Mutations in an antibody Fv designed against phosphoribosyl-AMP cyclohydrolase

Target, a eukaryotic phosphoribosyl-AMP cyclohydrolase: MEVLFKPTKASEVPIRHDYDQAVSYFVGAAAAGDDIGIKEDKGFAINPWTAVRFENSKTILNADSATAMGEYYFTTLEGTVAKVEYTFQYKRGADGNLKIVVHHSSLPYSP

Starting Fv (heavy chain H: and light chain L:, each numbered sequentially; target residues have no prefix): VH: QVQLQQPGSELVRPGASVKLSCKASGYSIDFALMHWVKQRPGQGLEWIGNILNIFSLINYNEKFKRKATLTVDTSSNTAYMELSSLTSEDSAVYFCTVHIGDYWGQGTSVTVSS VL: DVVMTQTPLSLPVSLGDQASISCRSSQSLLSRNGINLLHWYLQKPGQSPKLLIYKASERDSGVPDRFSGSGSGTDFTLKISRVEAEDLGVYFCSQMVYKRGTFGGGTKLEIK

A model of the two together, with the target as the first chain:
Amino acid sequence: MEVLFKPTKASEVPIRHDYDQAVSYFVGAAAAGDDIGIKEDKGFAINPWTAVRFENSKTILNADSATAMGEYYFTTLEGTVAKVEYTFQYKRGADGNLKIVVHHSSLPYSP
Amino acid sequence: QVQLQQPGSELVRPGASVKLSCKASGYSIDFALMHWVKQRPGQGLEWIGNILNIFSLINYNEKFKRKATLTVDTSSNTAYMELSSLTSEDSAVYFCTVHIGDYWGQGTSVTVSS
Amino acid sequence: DVVMTQTPLSLPVSLGDQASISCRSSQSLLSRNGINLLHWYLQKPGQSPKLLIYKASERDSGVPDRFSGSGSGTDFTLKISRVEAEDLGVYFCSQMVYKRGTFGGGTKLEIK
């Protein structure tokens, strides 16, 4: 099972090639467990975000794939908003459902 | 504040199905590794399975693979576990919990009564 | 399958005593990355379990320092240096991870 996953808060393993490595980023090394937990991972999803809002810019549709770019906004407990830019790619799997195959996040340019 | 809200009790007939809910607040359910845990009266804890919805990943304890079905509804920020073909052995308290047990629901007491 | 065995099953104490609870795993819980995948929970009567210790030795936020966890690999210990009334209940050890979860059978800490 393959994905190209590049989050914004990983330095030792910044690009991940499967869902196991992507899971570790989201849940943290302890919750990922076994040999799939990556030590640097603190768990993106464990930190309390009070809201997540998506603003999709455009989706390019093909017969068996879709590519989307946009922004998502994470609101902290303190009420500050972190803006993150995304590129997602989906591919139709053998079961007919769309599966994510590219999940790339980047921070907005900061001079 | 992260909270997991479960209904207090469900009374169901043998052979029927029940769909238990776990509503998250202060947290997006899509990013949660949501576990379900069974506790029969006076007994220990049994892990049923988990779901991580952002990647459509579901894992089951083999013992529950034909008993439980885990889903998430993103629009309501709610995780669900459906228990099928209920018997008296399914009478228990069912908890939802996140990641390594950082937050727990209060549990739903399911009573299977003929 | 990983099997976790807790001893004792019941631990009667007087308030102020030290308590020690053991958890033994049938397989090593030490990951290749140096993480002990063993957590401790307390379930008070009528309540949900609450996390006490994670990764064998790390206290969760708000857990008093009279609780300590130790051990690695297959043998783990939870100690309470001076038992208080609020500590009474059932203690569980667990590995609860992305691909699987297992709980020990529980240790009931109760008044003599």

All structures and binding outcomes described here were computed, not measured.

Variant 1. H:H99W left predicted binding about level with that of the starting design, which served as the first template. In CDR-H3, the histidine lay against target V27, and the tryptophan reached both V27 and A45. Gains and losses elsewhere, including loss of the salt bridge from L:R100 to target D34, may have balanced out. The mutation was not kept.

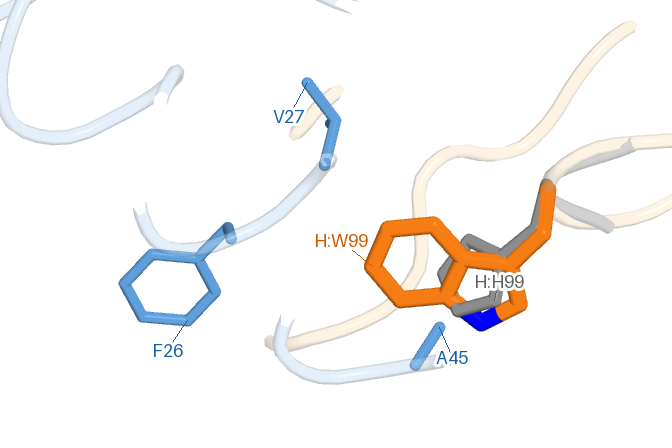
H:H99W near target F26, V27 and A45, with the old binder laid onto the new pose, the old side chain in gray, the new in orange and target residues in blue. In every panel, a dashed line is a polar contact in that particular model; the discussion ignores those that don't recur across predictions.

Variant 2. With H:H99F, the Fv was neither a better nor a poorer predicted binder. Phenylalanine retained target V27 and added A45 and I46, while H:F31 lost contact with F44. Neither larger ring turned its extra reach into an advantage, and the histidine stayed.

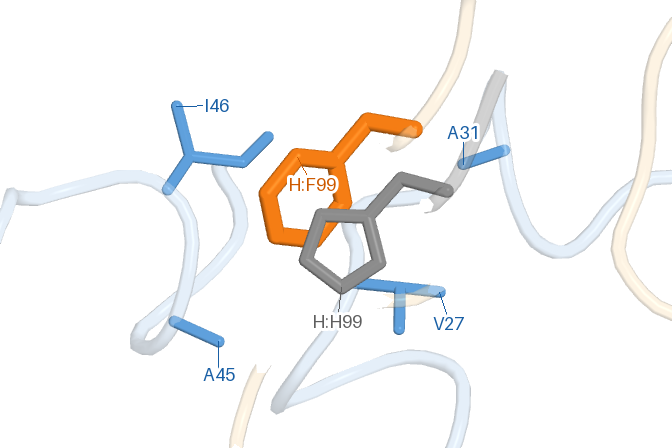
H:H99F with target V27, A31, A45 and I46.

Variant 3. L:Y98F, in CDR-L3, was expected to bind about as well as the template. Both rings rested against target V23, A32 and I36, and the main-chain hydrogen bond to A31 was joined by one to A32. The tyrosine hydroxyl thus appeared dispensable, although its removal brought no benefit and was not carried forward.

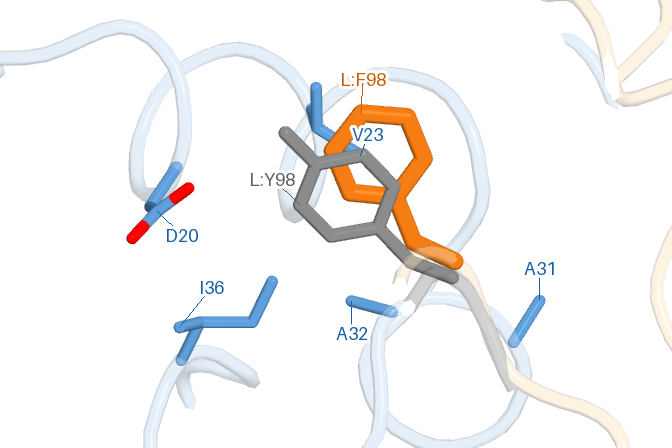
L:Y98F among target V23, A31, A32 and I36.

Variant 4. L:Y98M also made little difference to predicted binding. Methionine gave up the ring's contacts with target V23 and I36 but preserved the packing against A32 and the main-chain hydrogen bond to A31. This suggested that a nonpolar side chain could serve here without being aromatic. The template kept its tyrosine.

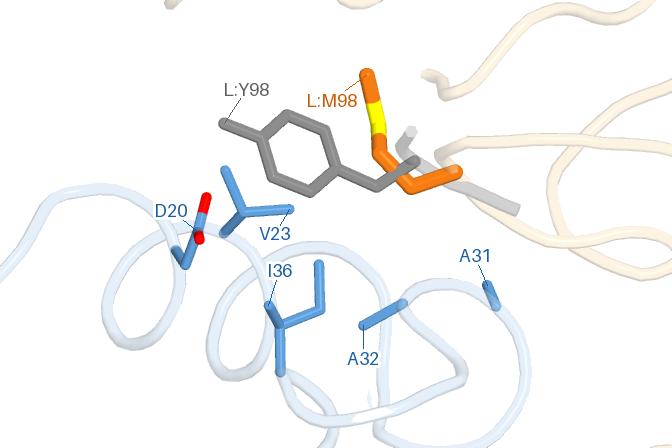
L:Y98M among target V23, A31, A32 and I36.

Variant 5. H:I54L gave an equivalent predicted binder and was not adopted. Either isomer at this CDR-H2 position touched target F26, so the contact seemed indifferent to where the side chain branched. Nearby, H:L52 lost its contact with target V27 at no evident cost.

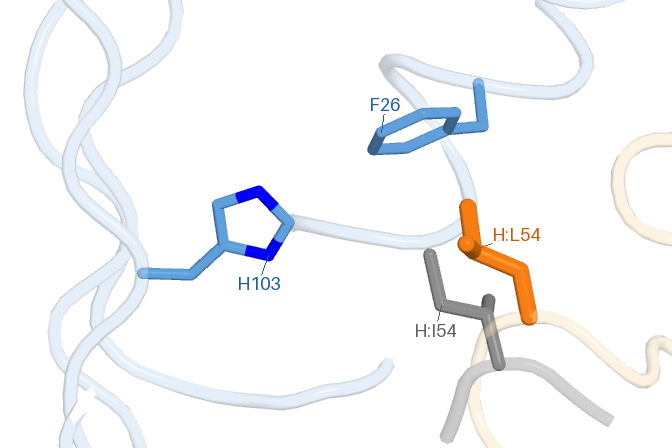
H:I54L beside target F26 and H103.

Variant 6. L:K99E was expected to be a weaker binder than the template. The CDR-L3 lysine had formed a salt bridge with target D20, whereas glutamate placed a negative charge beside that same carboxylate. Exchanging attraction for repulsion was the likeliest cause, although contacts also shifted around target F44 and L:Y98 lost its packing against A32. The lysine was retained.

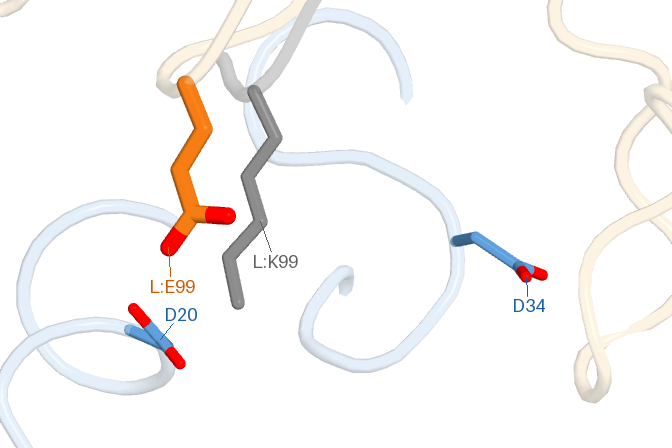
L:K99E with target D20 and D34.

Variant 7. H:F55R produced a poorer predicted binder and was discarded. In CDR-H2, the phenylalanine had covered a hydrophobic helical surface made of target Y19, A22, V23 and F26. Arginine kept only F26 from this group and formed a hydrogen bond to target H103. The new polar contact apparently could not repay the loss of nonpolar packing.

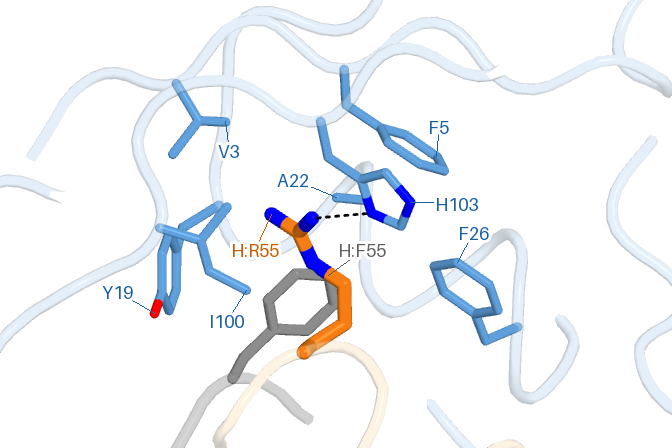
H:F55R with target Y19, A22, F26 and H103.

Variant 8. L:N33L made the Fv a better predicted binder. The CDR-L1 asparagine had formed a hydrogen bond to the backbone of target G37; leucine instead lay against G37 and K39. An exposed hydrogen bond competes with water, so covering this loop with a nonpolar group may have been worth more. Changes elsewhere could also have contributed: H:F55, H:L57 and L:V97 gained contacts with target F5, Y19 and A31, respectively, while some heavy-chain contacts with the helix lapsed. This variant became the template.

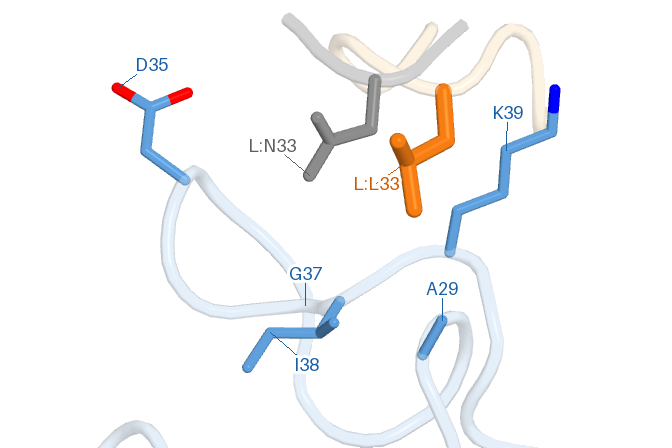
L:N33L beside target G37, I38 and K39.

Variant 9. L:R32K left the predicted binding of the new template essentially unchanged. Arginine at this CDR-L1 position rested against target D35, and lysine did the same while adding a hydrogen bond through its backbone. The two cationic residues seemed interchangeable, and arginine remained.

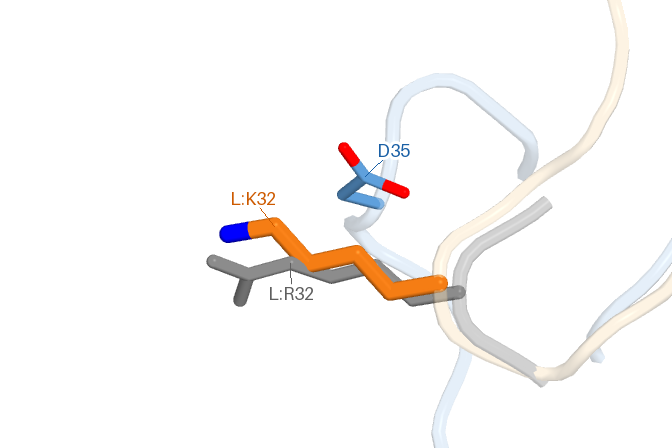
L:R32K next to target D35.

Variant 10. The Fv carrying H:F31Y was expected to be a weaker binder. The CDR-H1 phenylalanine sat in a hydrophobic cluster of target F26, F44, V52 and F74. Tyrosine held on to F26 and met W49 but lost the others. A hydroxyl is costly to bury without a partner, which may have displaced the ring from the cluster. The mutation was dropped.

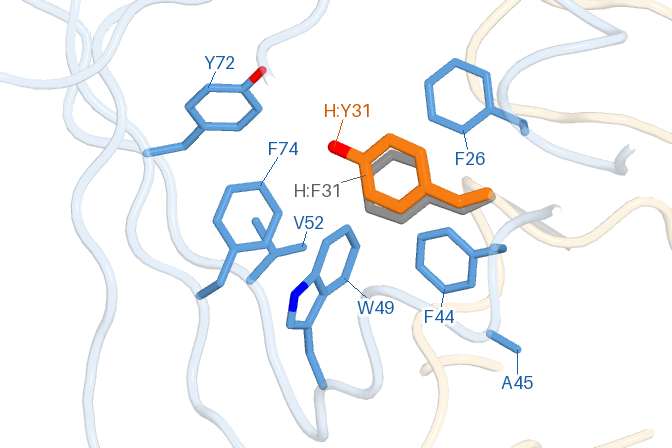
H:F31Y among target F26, F44, W49, V52 and F74.

Variant 11. H:L33F, also in CDR-H1, was a poorer predicted binder and was not kept. Leucine touched target V27, while phenylalanine touched both V23 and V27, so the contacts did not explain the result. The rigid, bulkier ring may have fitted less comfortably against the helix.

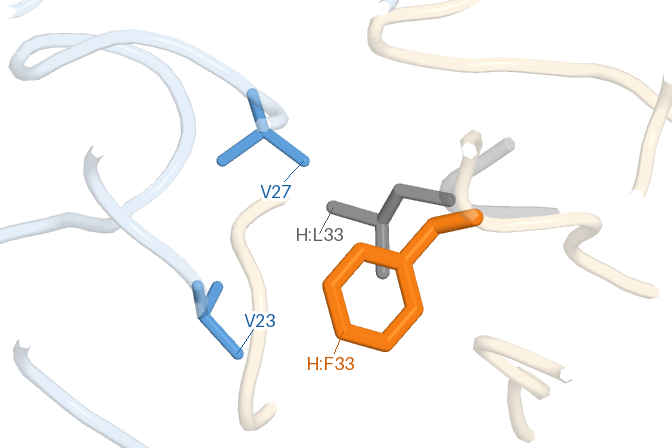
H:L33F beside target V23 and V27.

Variant 12. A poorer predicted binder resulted from H:L57I. The CDR-H2 leucine had packed against target Y19, whereas isoleucine only grazed Y19 and V23. Branching closer to the backbone probably drew the side chain away from Y19, and new contacts elsewhere, including a hydrogen bond from L:Y98 to target D20, did not compensate. Leucine stayed in the template.

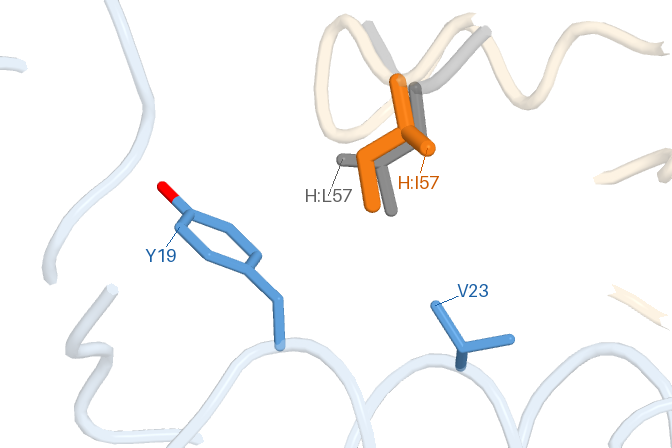
H:L57I near target Y19 and V23.

Variant 13. L:Y98R was expected to be a much weaker binder and was rejected. Arginine gained a salt bridge to target D20 and kept the contacts with V23, I36 and the A31 backbone. However, it lost the packing against A32 that tyrosine, phenylalanine and methionine had shared, and the heavy chain lost a hydrogen bond to A45 and contacts with Y19 and I46, while gaining others. The cost of placing a charge in largely nonpolar surroundings plausibly outweighed the new ion pair.

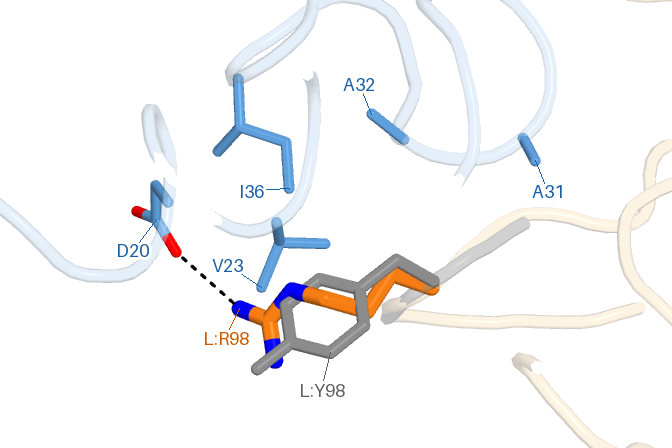
L:Y98R with target D20, V23, A31, A32 and I36.

Variant 14. H:F55G gave a far poorer predicted binder. In this template the ring contacted target F5, Y19, A22, F26 and I100, whereas glycine made no lasting contact. H:I54 regained target F26, but this apparently did little to replace the missing ring, and glycine may also have loosened the loop. The template was unchanged.

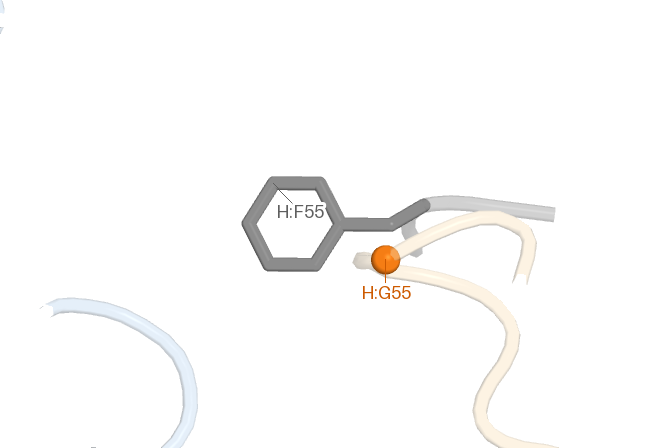
H:F55G, with the old binder laid onto the new pose and no target residue close enough to be drawn.

Variant 15. Predicted binding was much the same after H:S28T. The CDR-H1 serine only brushed target W49 and V52, while threonine packed against V52 and formed hydrogen bonds with the W49 backbone. The contacts did not reveal why this closer engagement brought no gain, and the mutation was not carried forward.

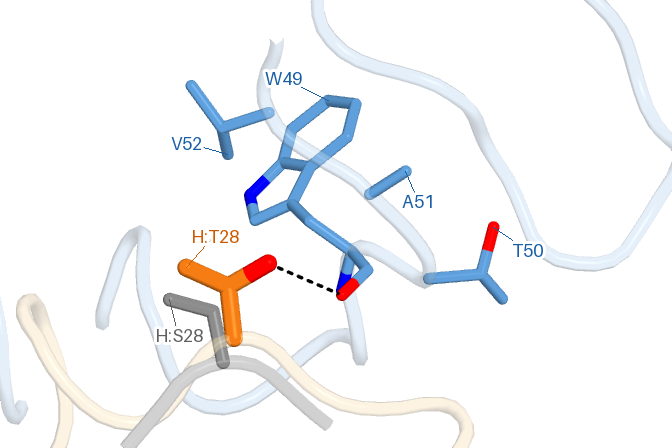
H:S28T alongside target W49, T50, A51 and V52.

Variant 16. H:D30T was expected to be a stronger binder and became the template. The CDR-H1 aspartate had no persistent target contact, and threonine made only a glancing one with V52. Elsewhere, H:S28 came to lie against target A51 and H:F55 against target H103. The benefit may therefore have been indirect, arising from removal of an unpaired charge near a hydrophobic surface or from a small adjustment of the loop.

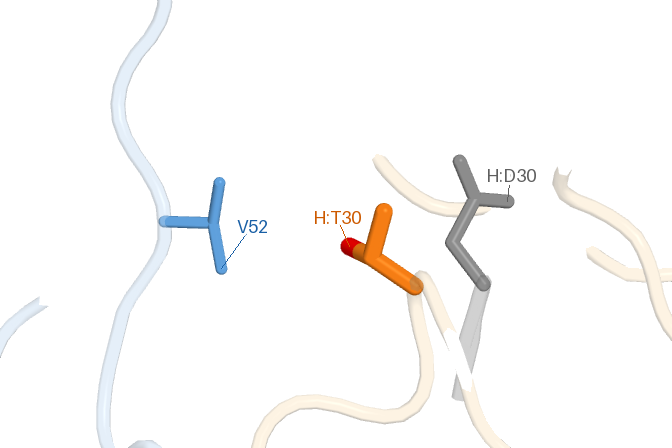
H:D30T near target V52.

Variant 17. H:F55Y yielded a better predicted binder. Tyrosine preserved the ring's packing against target Y19, A22, F26 and I100, lost F5, and replaced a packing contact with target H103 by a hydrogen bond. Arginine had also bonded to that histidine, but at the expense of most of the packing, so the advantage seemed to lie in combining the polar contact with an aromatic ring. The mutation was added to the template.

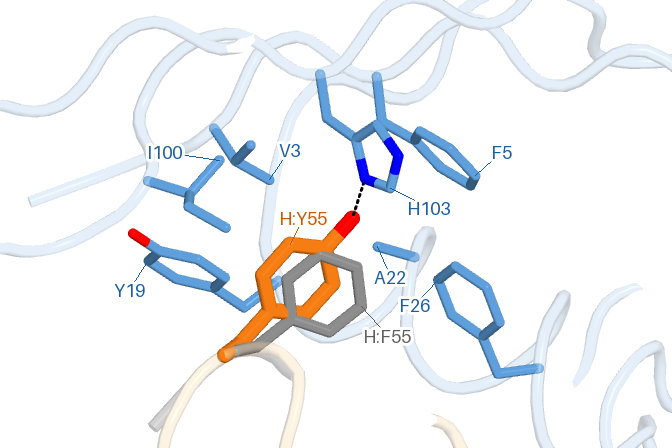
H:F55Y among target F5, Y19, A22, F26, I100 and H103.

Variant 18. L:R32K, tested on the updated template, again gave a comparable predicted binder. Here arginine formed both a salt bridge with target D35 and a hydrogen bond to its backbone. Lysine kept the salt bridge and exchanged the hydrogen bond for packing, consistent with either positive side chain suiting this site. Arginine was retained.

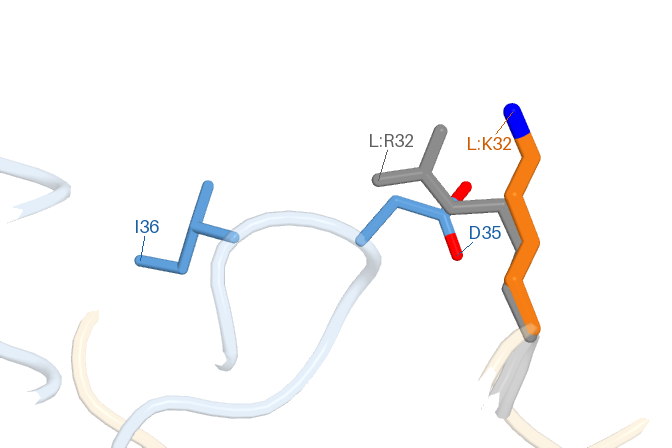
L:R32K beside target D35 and I36.

The best design was variant 17, which combined L:N33L, H:D30T and H:F55Y. It was expected to be a much stronger binder than the starting Fv, and its interface was modelled with confidence.

Final Fv: VH: QVQLQQPGSELVRPGASVKLSCKASGYSITFALMHWVKQRPGQGLEWIGNILNIYSLINYNEKFKRKATLTVDTSSNTAYMELSSLTSEDSAVYFCTVHIGDYWGQGTSVTVSS VL: DVVMTQTPLSLPVSLGDQASISCRSSQSLLSRLGINLLHWYLQKPGQSPKLLIYKASERDSGVPDRFSGSGSGTDFTLKISRVEAEDLGVYFCSQMVYKRGTFGGGTKLEIK

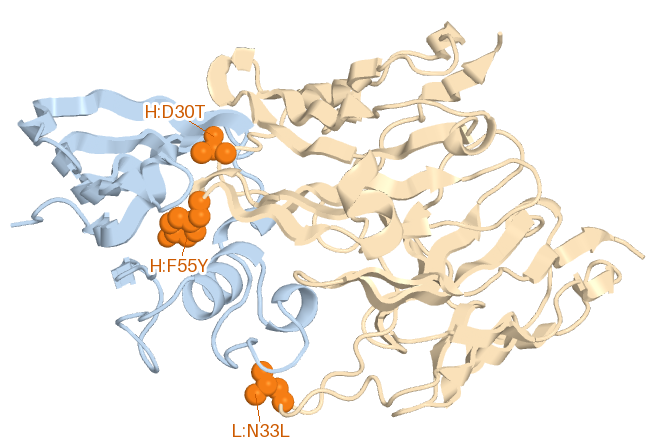
The final complex, with the target in pale blue, the binder in pale orange and the side chains that differ from the start as orange spheres.

Overall, the predictions favored a mainly hydrophobic interface anchored by two aromatic residues that both met target F26. At H:31 they preferred phenylalanine, without a hydroxyl, in the cluster completed by target F44, V52, Y72 and F74. At H:55 they preferred tyrosine, whose ring covered target Y19, A22 and I100 while it formed a hydrogen bond to target H103. The same added hydroxyl was thus favored at one site and disfavored at the other, probably according to whether it found a partner.

Around these anchors, the predictions favored leucine at H:33 against target V27, at H:57 against Y19 and at L:33 against the G37 to K39 loop. Threonine was preferred to aspartate at H:30, where it contacted target F54 in the final model. L:98 accepted tyrosine, phenylalanine or methionine, each packing against target A32. Positive side chains suited the acidic residues, with lysine at L:99 facing target D20 and either arginine or lysine at L:32 facing D35. The substitutions tried at H:28, H:54 and H:99 made little difference.

The predictions argued most strongly against removing the side chain at H:55 or placing arginine at L:98. They also disfavored arginine at H:55, tyrosine at H:31, phenylalanine at H:33, isoleucine at H:57 and a negative charge opposite target D20. Additional contacts alone did not reliably make a better predicted binder.